# Supplementary Note: Sequential Changes to a Nanobody Against an Antibiotic Biosynthesis Monooxygenase

The target is an antibiotic biosynthesis monooxygenase from Alphaproteobacteria.

Target sequence: MSVMVVIRFPVAHSAVVEWASKNSELLDPIVKLFDKHKRISHRAATSATEFVDFDEWPSAEAYAAFKAEAGPYIEKFETAFGHRSTDAIYEMVE

Starting nanobody, the first incumbent (both chains are numbered sequentially): QVQLQESGGGLVQAGGSLRLSCAASGNLSNIYVVGWYRQAPGKEREFVAAISRLESTFYADSVKGRFTISRDNAKNTVYLQMNSLKPEDTAVYYCASDFRRYWGQGTQVTVSS

Predicted structure:
């Protein structure tokens, strides 16, 4: 029923945090949409070369609705940042 | 969910120091980044400093060497130590968490010459 969405950026957490903090206005519309579409939880991990978000959503449909509405804002953020994320969707198992 | 409350603002003479606090209502160890931003009258809100859960710190060029951000997970608080204050540091200072829309209410810092 719920899904885990794994989002990867090809840069370390410190680069993402620095850029996002300095350009937080680009995130404002995206952040509001997490609440609107009822994201359940958020965790993150990093290596020296990659930053990964683990976002749990109530359903694949909820994530798809979020992505459709957030899409233009995500495109603007990633274009400005110069790095693109990928996503992968996993059904939760016990 | 997470509520943030700034404190420690006030009036200080140029060259002085001030320490701001950002108290979180939730568990700070679950917050991946906390940042300080400021807004002077008639200007856009600008980045000041940030600290990640991994305790990496980042500073705007205008404050680097003068301001220090730190976190105390036991007290659920992030601090901004501001030294060598200048009149151009006058602004309302806001803290924010996790690039989410959770912002504190702001605390006024006024630096007089």
């Amino acid at each position: 029923m719920s899904v885990m969405v794994v989002i990867r950026f090809p840069v370390a957490h410190s680069a993402v945090v620095e850029w996002a903090s300095k350009n937080s206005e680009l995130l404002d519309p995206i952040v509001k949409l997490f609440d609107k579409h009822k994201r359940i939880s958020h965790r993150a991990a990093t290596s020296a070369t990659e930053f990964v978000d683990f976002d749990e959503w109530p359903s694949a449909e909820a994530y798809a609705a979020f992505k459709a509405e957030a899409g233009p804002y995500i495109e603007k953020f990633e274009t400005a940042f110069g790095h693109r994320s990928t996503d992968a969707i996993y059904e939760m198992v016990e | 969910q997470v509520q943030l409350q700034e404190s420690g603002g006030g009036l200080v003479q140029a060259g002085g120091s001030l320490r701001l606090s950002c108290a979180a209502s939730g568990n700070l160890s679950n917050i991946y980044v906390v940042g300080w931003y400021r807004q002077a009258p008639g200007k856009e809100r600008e980045f000041v400093a940030a600290i990640s859960r991994l305790e990496s710190t980042f500073y705007a060029d205008s404050v680097k060497g003068r301001f220090t951000i730190s976190r105390d997970n036991a007290k659920n608080t992030v601090y901004l130590q501001m030294n060598s204050l200048k009149p151009e540091d006058t602004a309302v200072y806001y803290c924010a968490s996790d690039f989410r829309r959770y912002w504190g209410q702001g605390t006024q810092v006024t630096v007089s010459s």

All structures and binding effects described here are computed, not measured, and any of them may be mistaken.

## 1. Y32F/S52D

Change: Y32F/S52D. Predicted effect on the binder's hold on the target: neither tighter nor looser. The incumbent stays. In CDR1, Tyr32 hydrogen-bonds to the backbone of the target's His42 and packs against that residue; Phe32 packs on the target's Ala44 instead. In CDR2, Ser52 only grazes the target's His13, whereas Asp52 hydrogen-bonds to it and also packs on Val17. The polar gain at 52 possibly offsets the loss of the tyrosine hydroxyl.

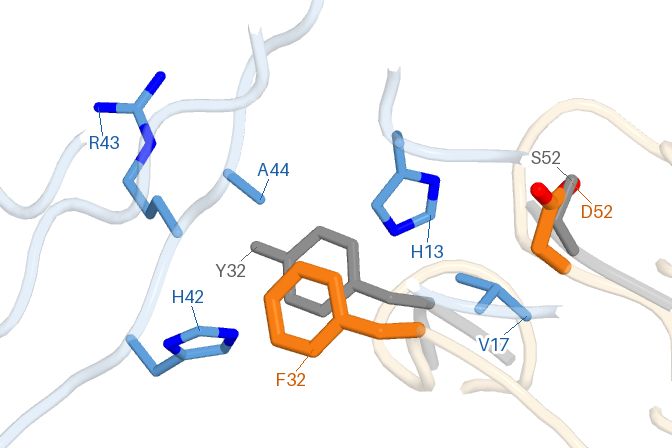
Close-up of Y32F/S52D with the target's His13, Val17, His42 and Ala44; the old side chains are gray, the new ones orange and the target's residues blue. Only one of the repeated predictions is pictured each time, with dashes for its possible hydrogen bonds; the text counts only contacts that most of the models share.

## 2. Y32F/L54Y

The Y32F/L54Y form of the binder is predicted to grip the target less tightly than the incumbent, which is retained. Tyr32 gives up its hydrogen bond to the backbone of the target's His42. Leu54, in CDR2, makes only slight contact with the target's His13 and Thr46. Neither new side chain is placed reliably in the model. The larger Tyr54 may fit poorly here, but the two changes are not separated.

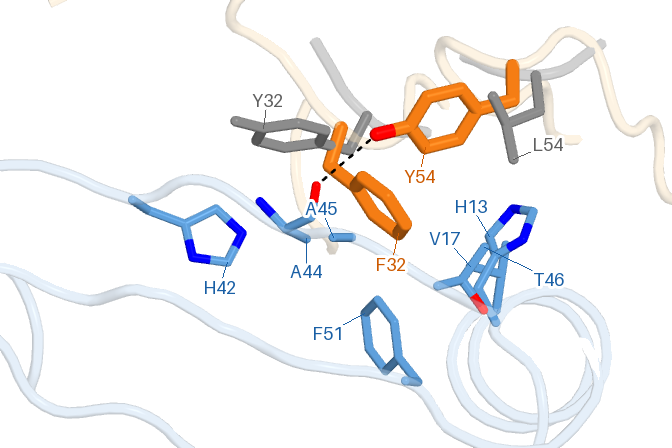
Close-up of Y32F/L54Y with the target's His13, His42, Ala44, Thr46 and Phe51.

## 3. Y32F/Y59R

Should Y32F/Y59R be adopted, the target is expected to be held equally tightly, so the incumbent stands. Phe32 trades the His42 contacts for packing on the target's His13, Val17, Ala44 and Phe51. In CDR2, residue 59 touches the target's Lys22 only lightly, as Tyr or as Arg, while the unchanged Ser52 now packs on Val17. Phe32's added nonpolar packing may compensate for the lost hydrogen bond.

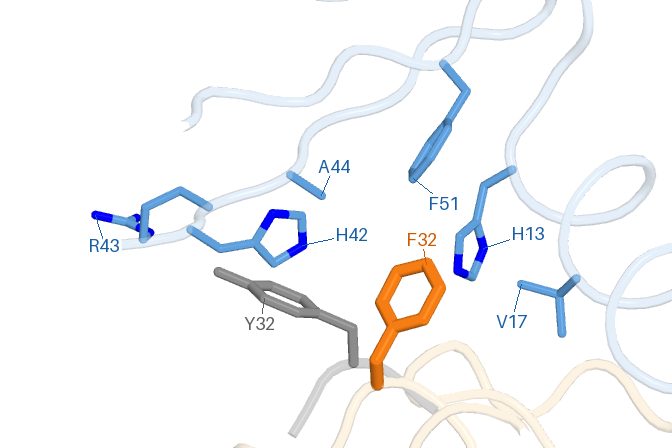
Close-up of Y32F with the target's His13, Val17, His42, Ala44 and Phe51.

## 4. Y32D

Y32D within the binding region of the binder is predicted to favor binding to the target, and this variant becomes the incumbent. The change stands alone, so the gain belongs to it. Tyr32's hydrogen bond to the His42 backbone and its packing there both disappear, and Asp32 keeps no lasting contact with the target. The contacts therefore show that Tyr32 is dispensable, but not why Asp is better.

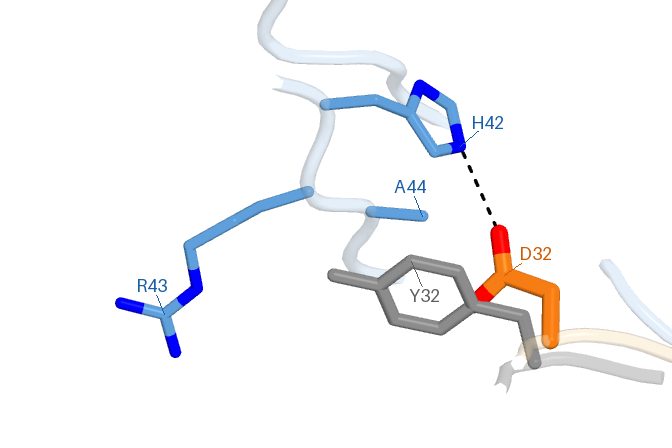
Close-up of Y32D with the target's His42, Arg43 and Ala44.

## 5. R101M

Change: R101M. Predicted effect on the binder's hold on the target: looser. The incumbent is kept. In CDR3, Arg101 packs on the target's Val31 and forms a salt bridge with Asp35, although the target's Arg39, of like charge, lies close by. The model does not settle where Met101 goes. A likely cost is the salt bridge, since Met carries no charge to pair with Asp35.

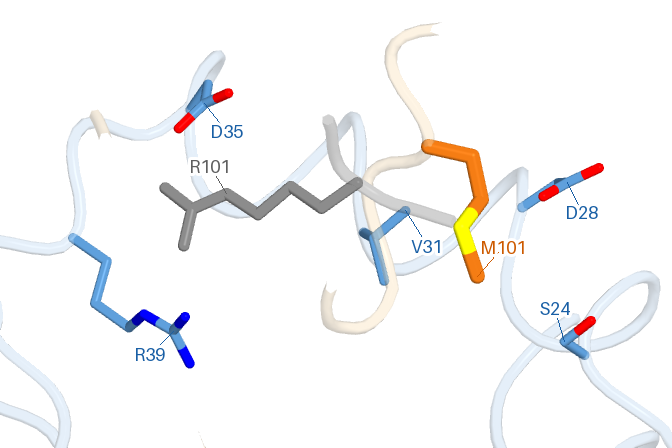
Close-up of R101M, laid onto the earlier design's pose, with the target's Val31, Asp35 and Arg39.

## 6. S52Y/R100P/R101D

The S52Y/R100P/R101D form of the binder is predicted to grip the target far less tightly, and the incumbent remains. Ser52 has only light contact with the target's His13 and Val17. Arg100, in CDR3, packs on Ser24, Glu25 and Asp28 and forms a salt bridge with Asp28; Arg101 pairs with Asp35. No trustworthy placement emerges for the replacements. Asp101 would probably set a negative charge near the target's Asp35, though the three effects cannot be divided.

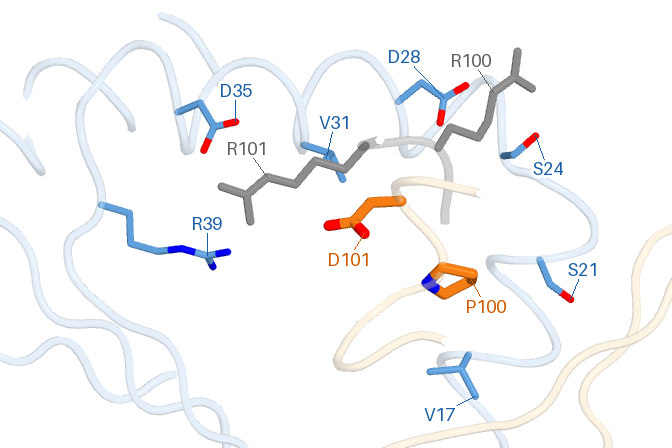
Close-up of R100P/R101D with the target's Ser24, Asp28, Val31, Asp35 and Arg39.

## 7. V33L/A50Y/L54P

Should V33L/A50Y/L54P be adopted, the target is expected to be held much more weakly; the incumbent is unchanged. Val33 in CDR1 packs on the target's Val17. In CDR2, Ala50 brushes Ser21, and Leu54 brushes His13 and Thr46. The variant's own contacts remain unresolved. One plausible problem is the bulk of Tyr at position 50, where Ala is small, but no single change can be blamed.

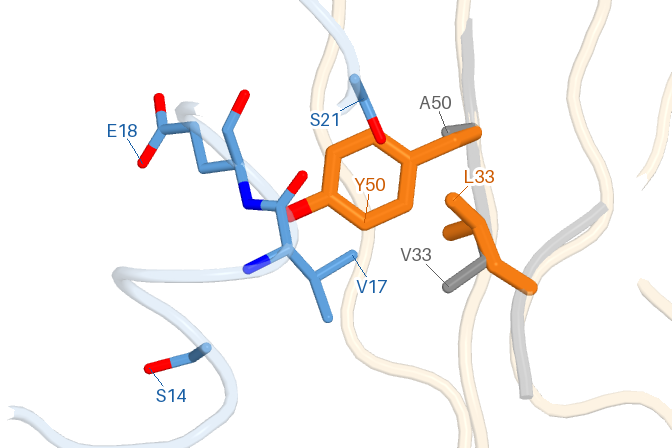
Close-up of V33L/A50Y, laid onto the earlier design's pose, with the target's Ser14, Val17, Glu18 and Ser21.

## 8. D32E/F99D/R100W

D32E/F99D/R100W within the binding region of the binder is predicted to disfavor binding to the target strongly, leaving the incumbent in place. Asp32 has no stable contact to lose. Phe99, in CDR3, packs on the target's Val17, Ala20, Ser21 and Leu27, and Arg100 pairs with Asp28. The new side chains cannot be located with confidence. Asp99 would likely suit this mostly nonpolar patch badly, though the changes come together.

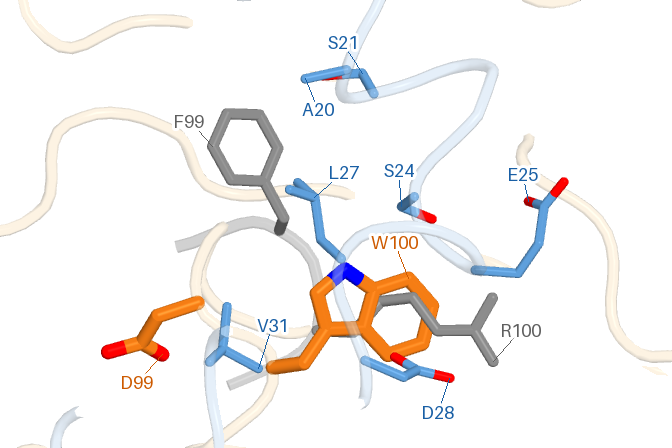
Close-up of F99D/R100W, laid onto the earlier design's pose, with the target's Ala20, Leu27, Asp28 and Val31.

## 9. S56Y

Change: S56Y. Predicted effect on the binder's hold on the target: looser. The incumbent holds its place. Ser56, in CDR2, barely reaches the target's Ser14, while Tyr56 packs on it. The variant thus gains contact at this position yet is predicted to be weaker, and the listed contacts do not explain why.

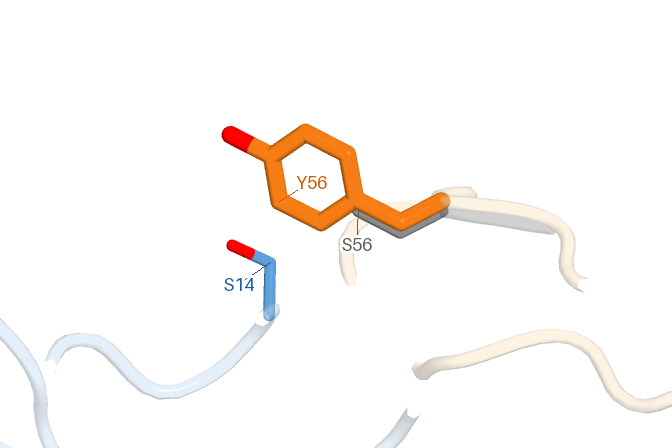
Close-up of S56Y with the target's Ser14.

## 10. V33D/R53H/R100G

The V33D/R53H/R100G form of the binder is predicted to grip the target more tightly, and it becomes the incumbent. Asp33 still packs on the target's Val17 and adds a hydrogen bond to His13. His53, in CDR2, lightly touches His13, where Arg53 had no stable contact. Gly100 gives up Arg100's salt bridge with Asp28, but the binder's framework Arg45 now forms one, plus a hydrogen bond to Ser24. Framework Tyr37 swaps its hydrogen bond to Ser24 for one to the Ser21 backbone, and Phe99 stops packing on Ser21. Arg45 may make up for the lost charge of Arg100; credit among the three changes stays open.

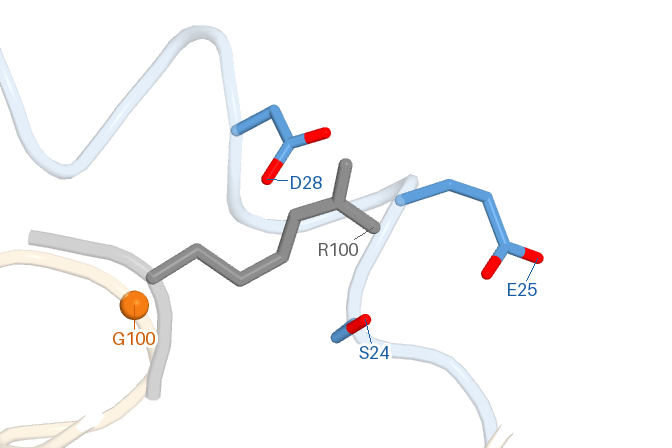
Close-up of R100G with the target's Ser24, Glu25 and Asp28.

## 11. A50H/S56R/Y59L

Should A50H/S56R/Y59L be adopted, the target is expected to be held much more weakly, so the incumbent stays. All three CDR2 positions make only marginal contact: Ala50 with the target's Ser21, Ser56 with Ser14, and Tyr59 with Lys22. The model offers no firm replacement contacts. Larger side chains at 50 and 56 may crowd the interface, but this variant cannot tell which matters.

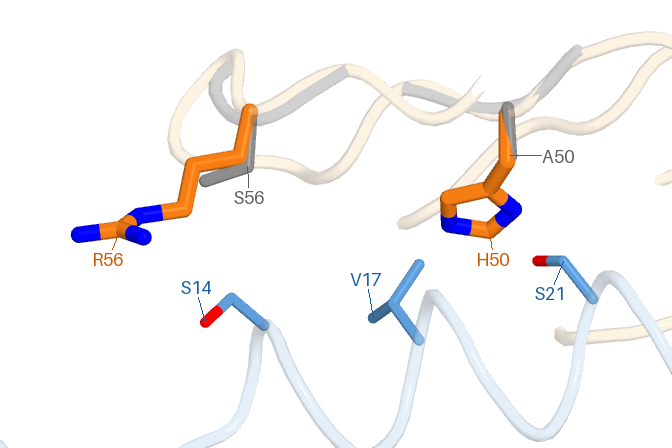
Close-up of A50H/S56R, laid onto the earlier design's pose, with the target's Ser14, Val17 and Ser21.

## 12. D33Y/S56Q/R101D

D33Y/S56Q/R101D within the binding region of the binder is predicted to disfavor binding to the target strongly, and the incumbent is retained. Asp33 hydrogen-bonds to the target's His13 and packs on Val17, Ser56 skims Ser14, and Arg101 pairs with Asp35. What replaces these contacts is unclear. Reversing the charge at 101 probably sets Asp against Asp35, though the other changes may contribute.

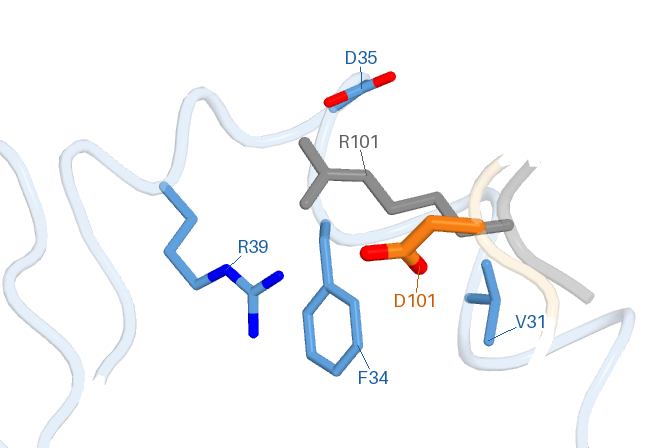
Close-up of R101D with the target's Val31, Phe34, Asp35 and Arg39.

## 13. F58S

Change: F58S. Predicted effect on the binder's hold on the target: much looser. The incumbent remains. Phe58, in CDR2, packs on the target's Ser14, Val17 and Glu18, and the model assigns Ser58 no dependable position. Ser is small and polar, so it likely cannot replace the broad aromatic surface. As the only change, it marks Phe58 as important in the prediction.

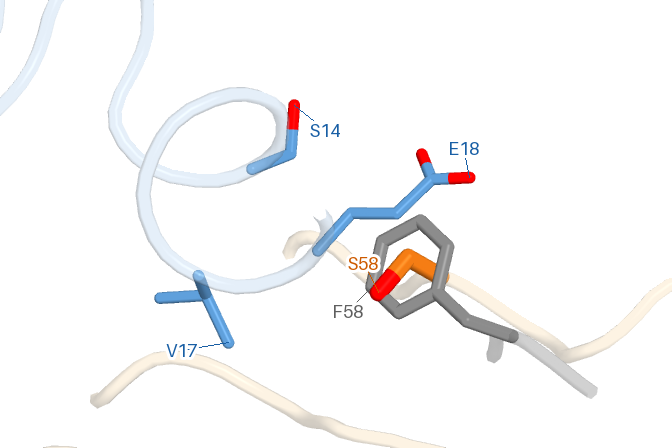
Close-up of F58S with the target's Ser14, Val17 and Glu18.

## 14. S52K

The S52K form of the binder is predicted to grip the target far less tightly; the incumbent stands. Ser52 now packs on the target's Val17, and the placement of Lys52 is uncertain. A long, positively charged side chain is probably a poor match for this nonpolar neighbor. The loss comes from this change alone.

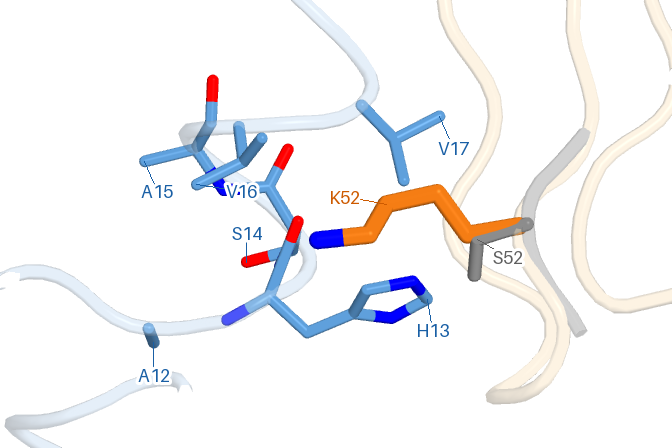
Close-up of S52K, laid onto the earlier design's pose, with the target's His13, Ser14 and Val17.

## 15. R101I

Should R101I be adopted, the target is expected to be held much more weakly, and the incumbent is kept. Arg101 forms a salt bridge with the target's Asp35, despite Arg39 nearby. Ile101 cannot form such a pair, which may account for the loss, but its actual surroundings are not resolved.

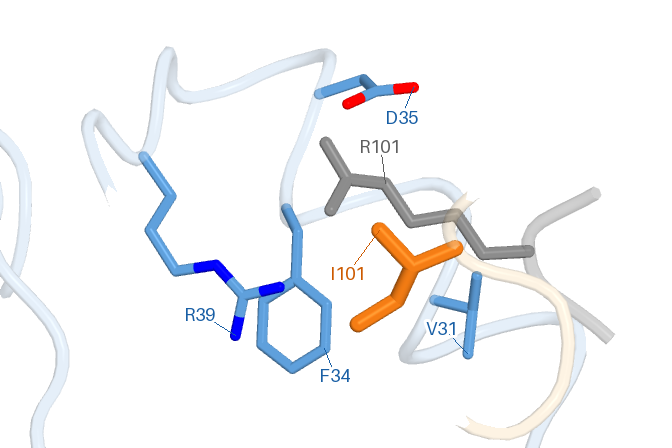
Close-up of R101I with the target's Val31, Phe34, Asp35 and Arg39.

## 16. D33Y/F58L/D98S

D33Y/F58L/D98S within the binding region of the binder is predicted to disfavor binding to the target, so the incumbent stays. Here the binder settles in a different pose. Tyr33 hydrogen-bonds to the target's Glu61 and packs on Glu61, Ala64, Ala65 and Ala68; Leu58 packs on His37 and Ala65. In CDR3, Ser98 packs on Ala64, and its backbone hydrogen-bonds to Lys67. The former contacts of Asp33 and Phe58 with His13, Ser14, Val17 and Glu18 are gone. Because the whole site shifts, no position can be judged separately.

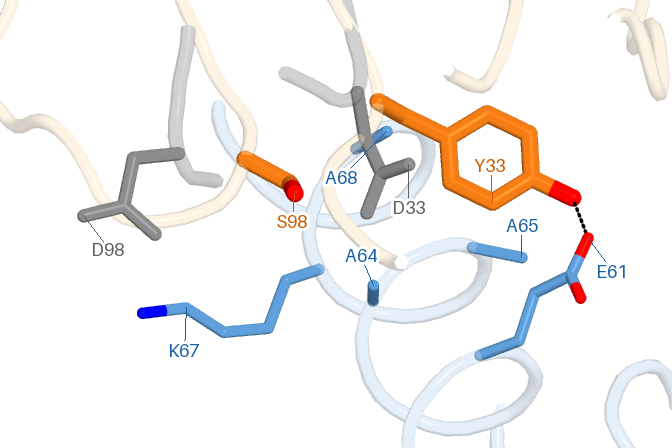
Close-up of D33Y/D98S in the new pose, with the old binder laid onto it and the target's Glu61, Ala64, Ala65, Lys67 and Ala68.

## 17. H53S/F58N/F99I

Change: H53S/F58N/F99I. Predicted effect on the binder's hold on the target: much looser. The incumbent is unchanged. His53 only touches the target's His13, but Phe58 packs on Ser14, Val17 and Glu18, and Phe99 packs on Val17, Ala20 and Leu27. The new contacts are undetermined. Losing two aromatic side chains at once is the likeliest cost, without showing how much each contributes.

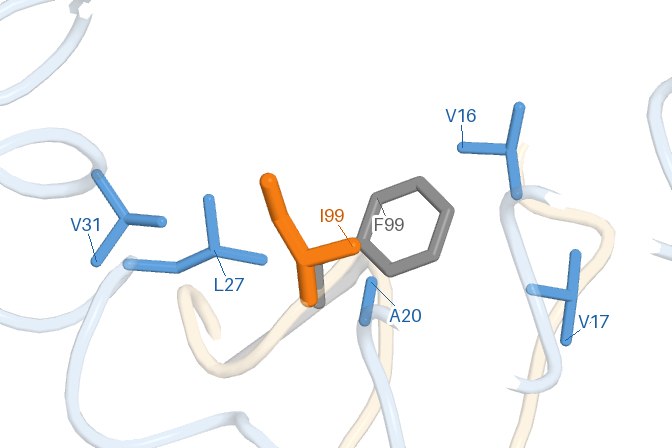
Close-up of F99I, laid onto the earlier design's pose, with the target's Val17, Ala20, Leu27 and Val31.

## 18. S52T/S56D/G100R

The S52T/S56D/G100R form of the binder is predicted to grip the target less tightly, and the incumbent remains. Thr52 packs on the target's His13 and Val17, Asp56 on Ser14. Arg100 regains a salt bridge with Asp28 and adds packing and a hydrogen bond to Ser24, but Arg45 loses its own hydrogen bond to Ser24. Arg101 also packs on Val31. Arg100 may largely duplicate Arg45's role; even so, the contacts do not explain the weaker prediction.

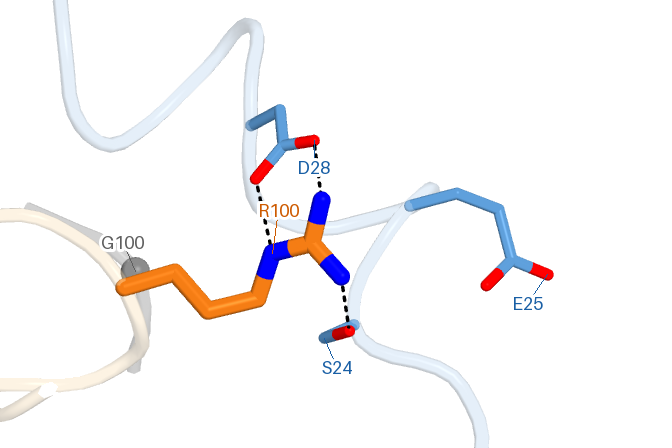
Close-up of G100R with the target's Ser24, Glu25 and Asp28.

## 19. L54P/R101M

Should L54P/R101M be adopted, the target is expected to be held more tightly, and this variant becomes the incumbent. Pro54 loses Leu54's faint contacts with the target's His13 and Thr46. Met101 gives up the salt bridge with Asp35 but packs on Val31 and Phe34. Nearby, Ser52 gains packing on Ser14, and His53 packs on His13 and hydrogen-bonds to it through its backbone, while Asp33 loses its hydrogen bond to His13. Nonpolar packing by Met101 may outweigh the lost charge pair here, though the two changes are not separated.

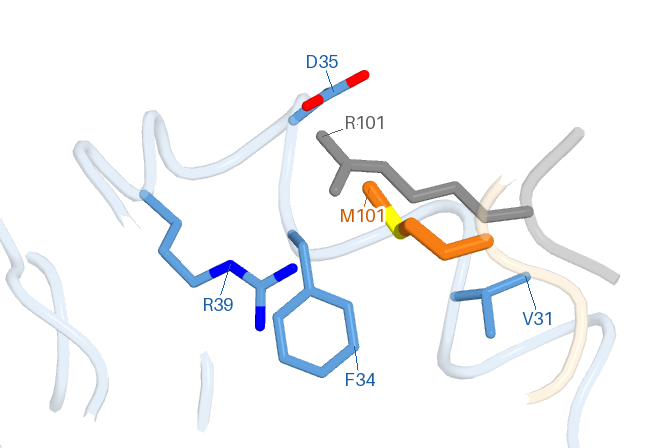
Close-up of R101M with the target's Val31, Phe34, Asp35 and Arg39.

## The final design and what the target wants

The last incumbent is the best design overall, with a predicted hold far tighter than the starting nanobody's. It carries Y32D/V33D/R53H/L54P/R100G/R101M. Its modelled interface is only moderately certain, and whether it binds in reality is unknown.

Final sequence: QVQLQESGGGLVQAGGSLRLSCAASGNLSNIDDVGWYRQAPGKEREFVAAISHPESTFYADSVKGRFTISRDNAKNTVYLQMNSLKPEDTAVYYCASDFGMYWGQGTQVTVSS

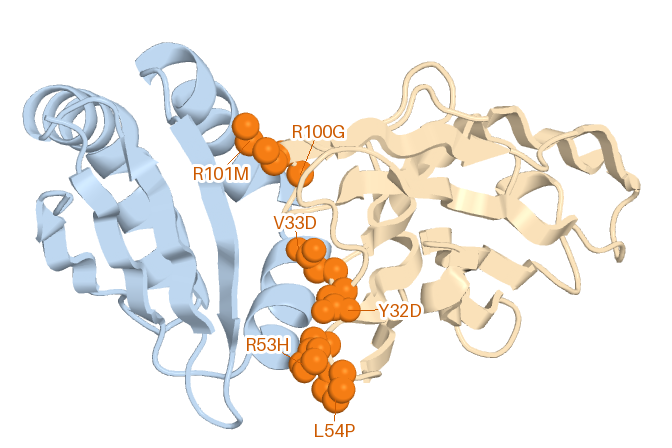
The whole final complex, with the target pale blue, the binder pale orange and the side chains that differ from the start as orange spheres.

The predictions favor aromatic side chains facing the target's helical, partly nonpolar surface. Phe58 has the clearest support, since F58S alone is strongly unfavorable. Phe99 packs on Val16, Val17, Ala20, Leu27 and Phe51 in the final model, but its replacements were always tried alongside other changes. Framework Tyr37, Phe47 and Arg45 also contact the target; Arg45 pairs with Asp28, which may be why Gly100 is tolerated. None of the three was varied.

Position 52 favors a small side chain: Lys alone is strongly unfavorable, though Asp was neutral beside Y32F. Ser56 is best left small, as Tyr alone weakens the predicted hold. Larger residues at 50 appear only in losing combinations. Asp32 is favorable by itself, whereas Asp33 gained only in company.

Position 101 depends on context. Met lost alone in an earlier incumbent but gained later with L54P, while Ile alone was strongly unfavorable and Asp, near the target's Asp35, failed in both combinations. The safest course is to keep the aromatic contacts, avoid bulk at 52 and 56, and avoid negative charge at 101.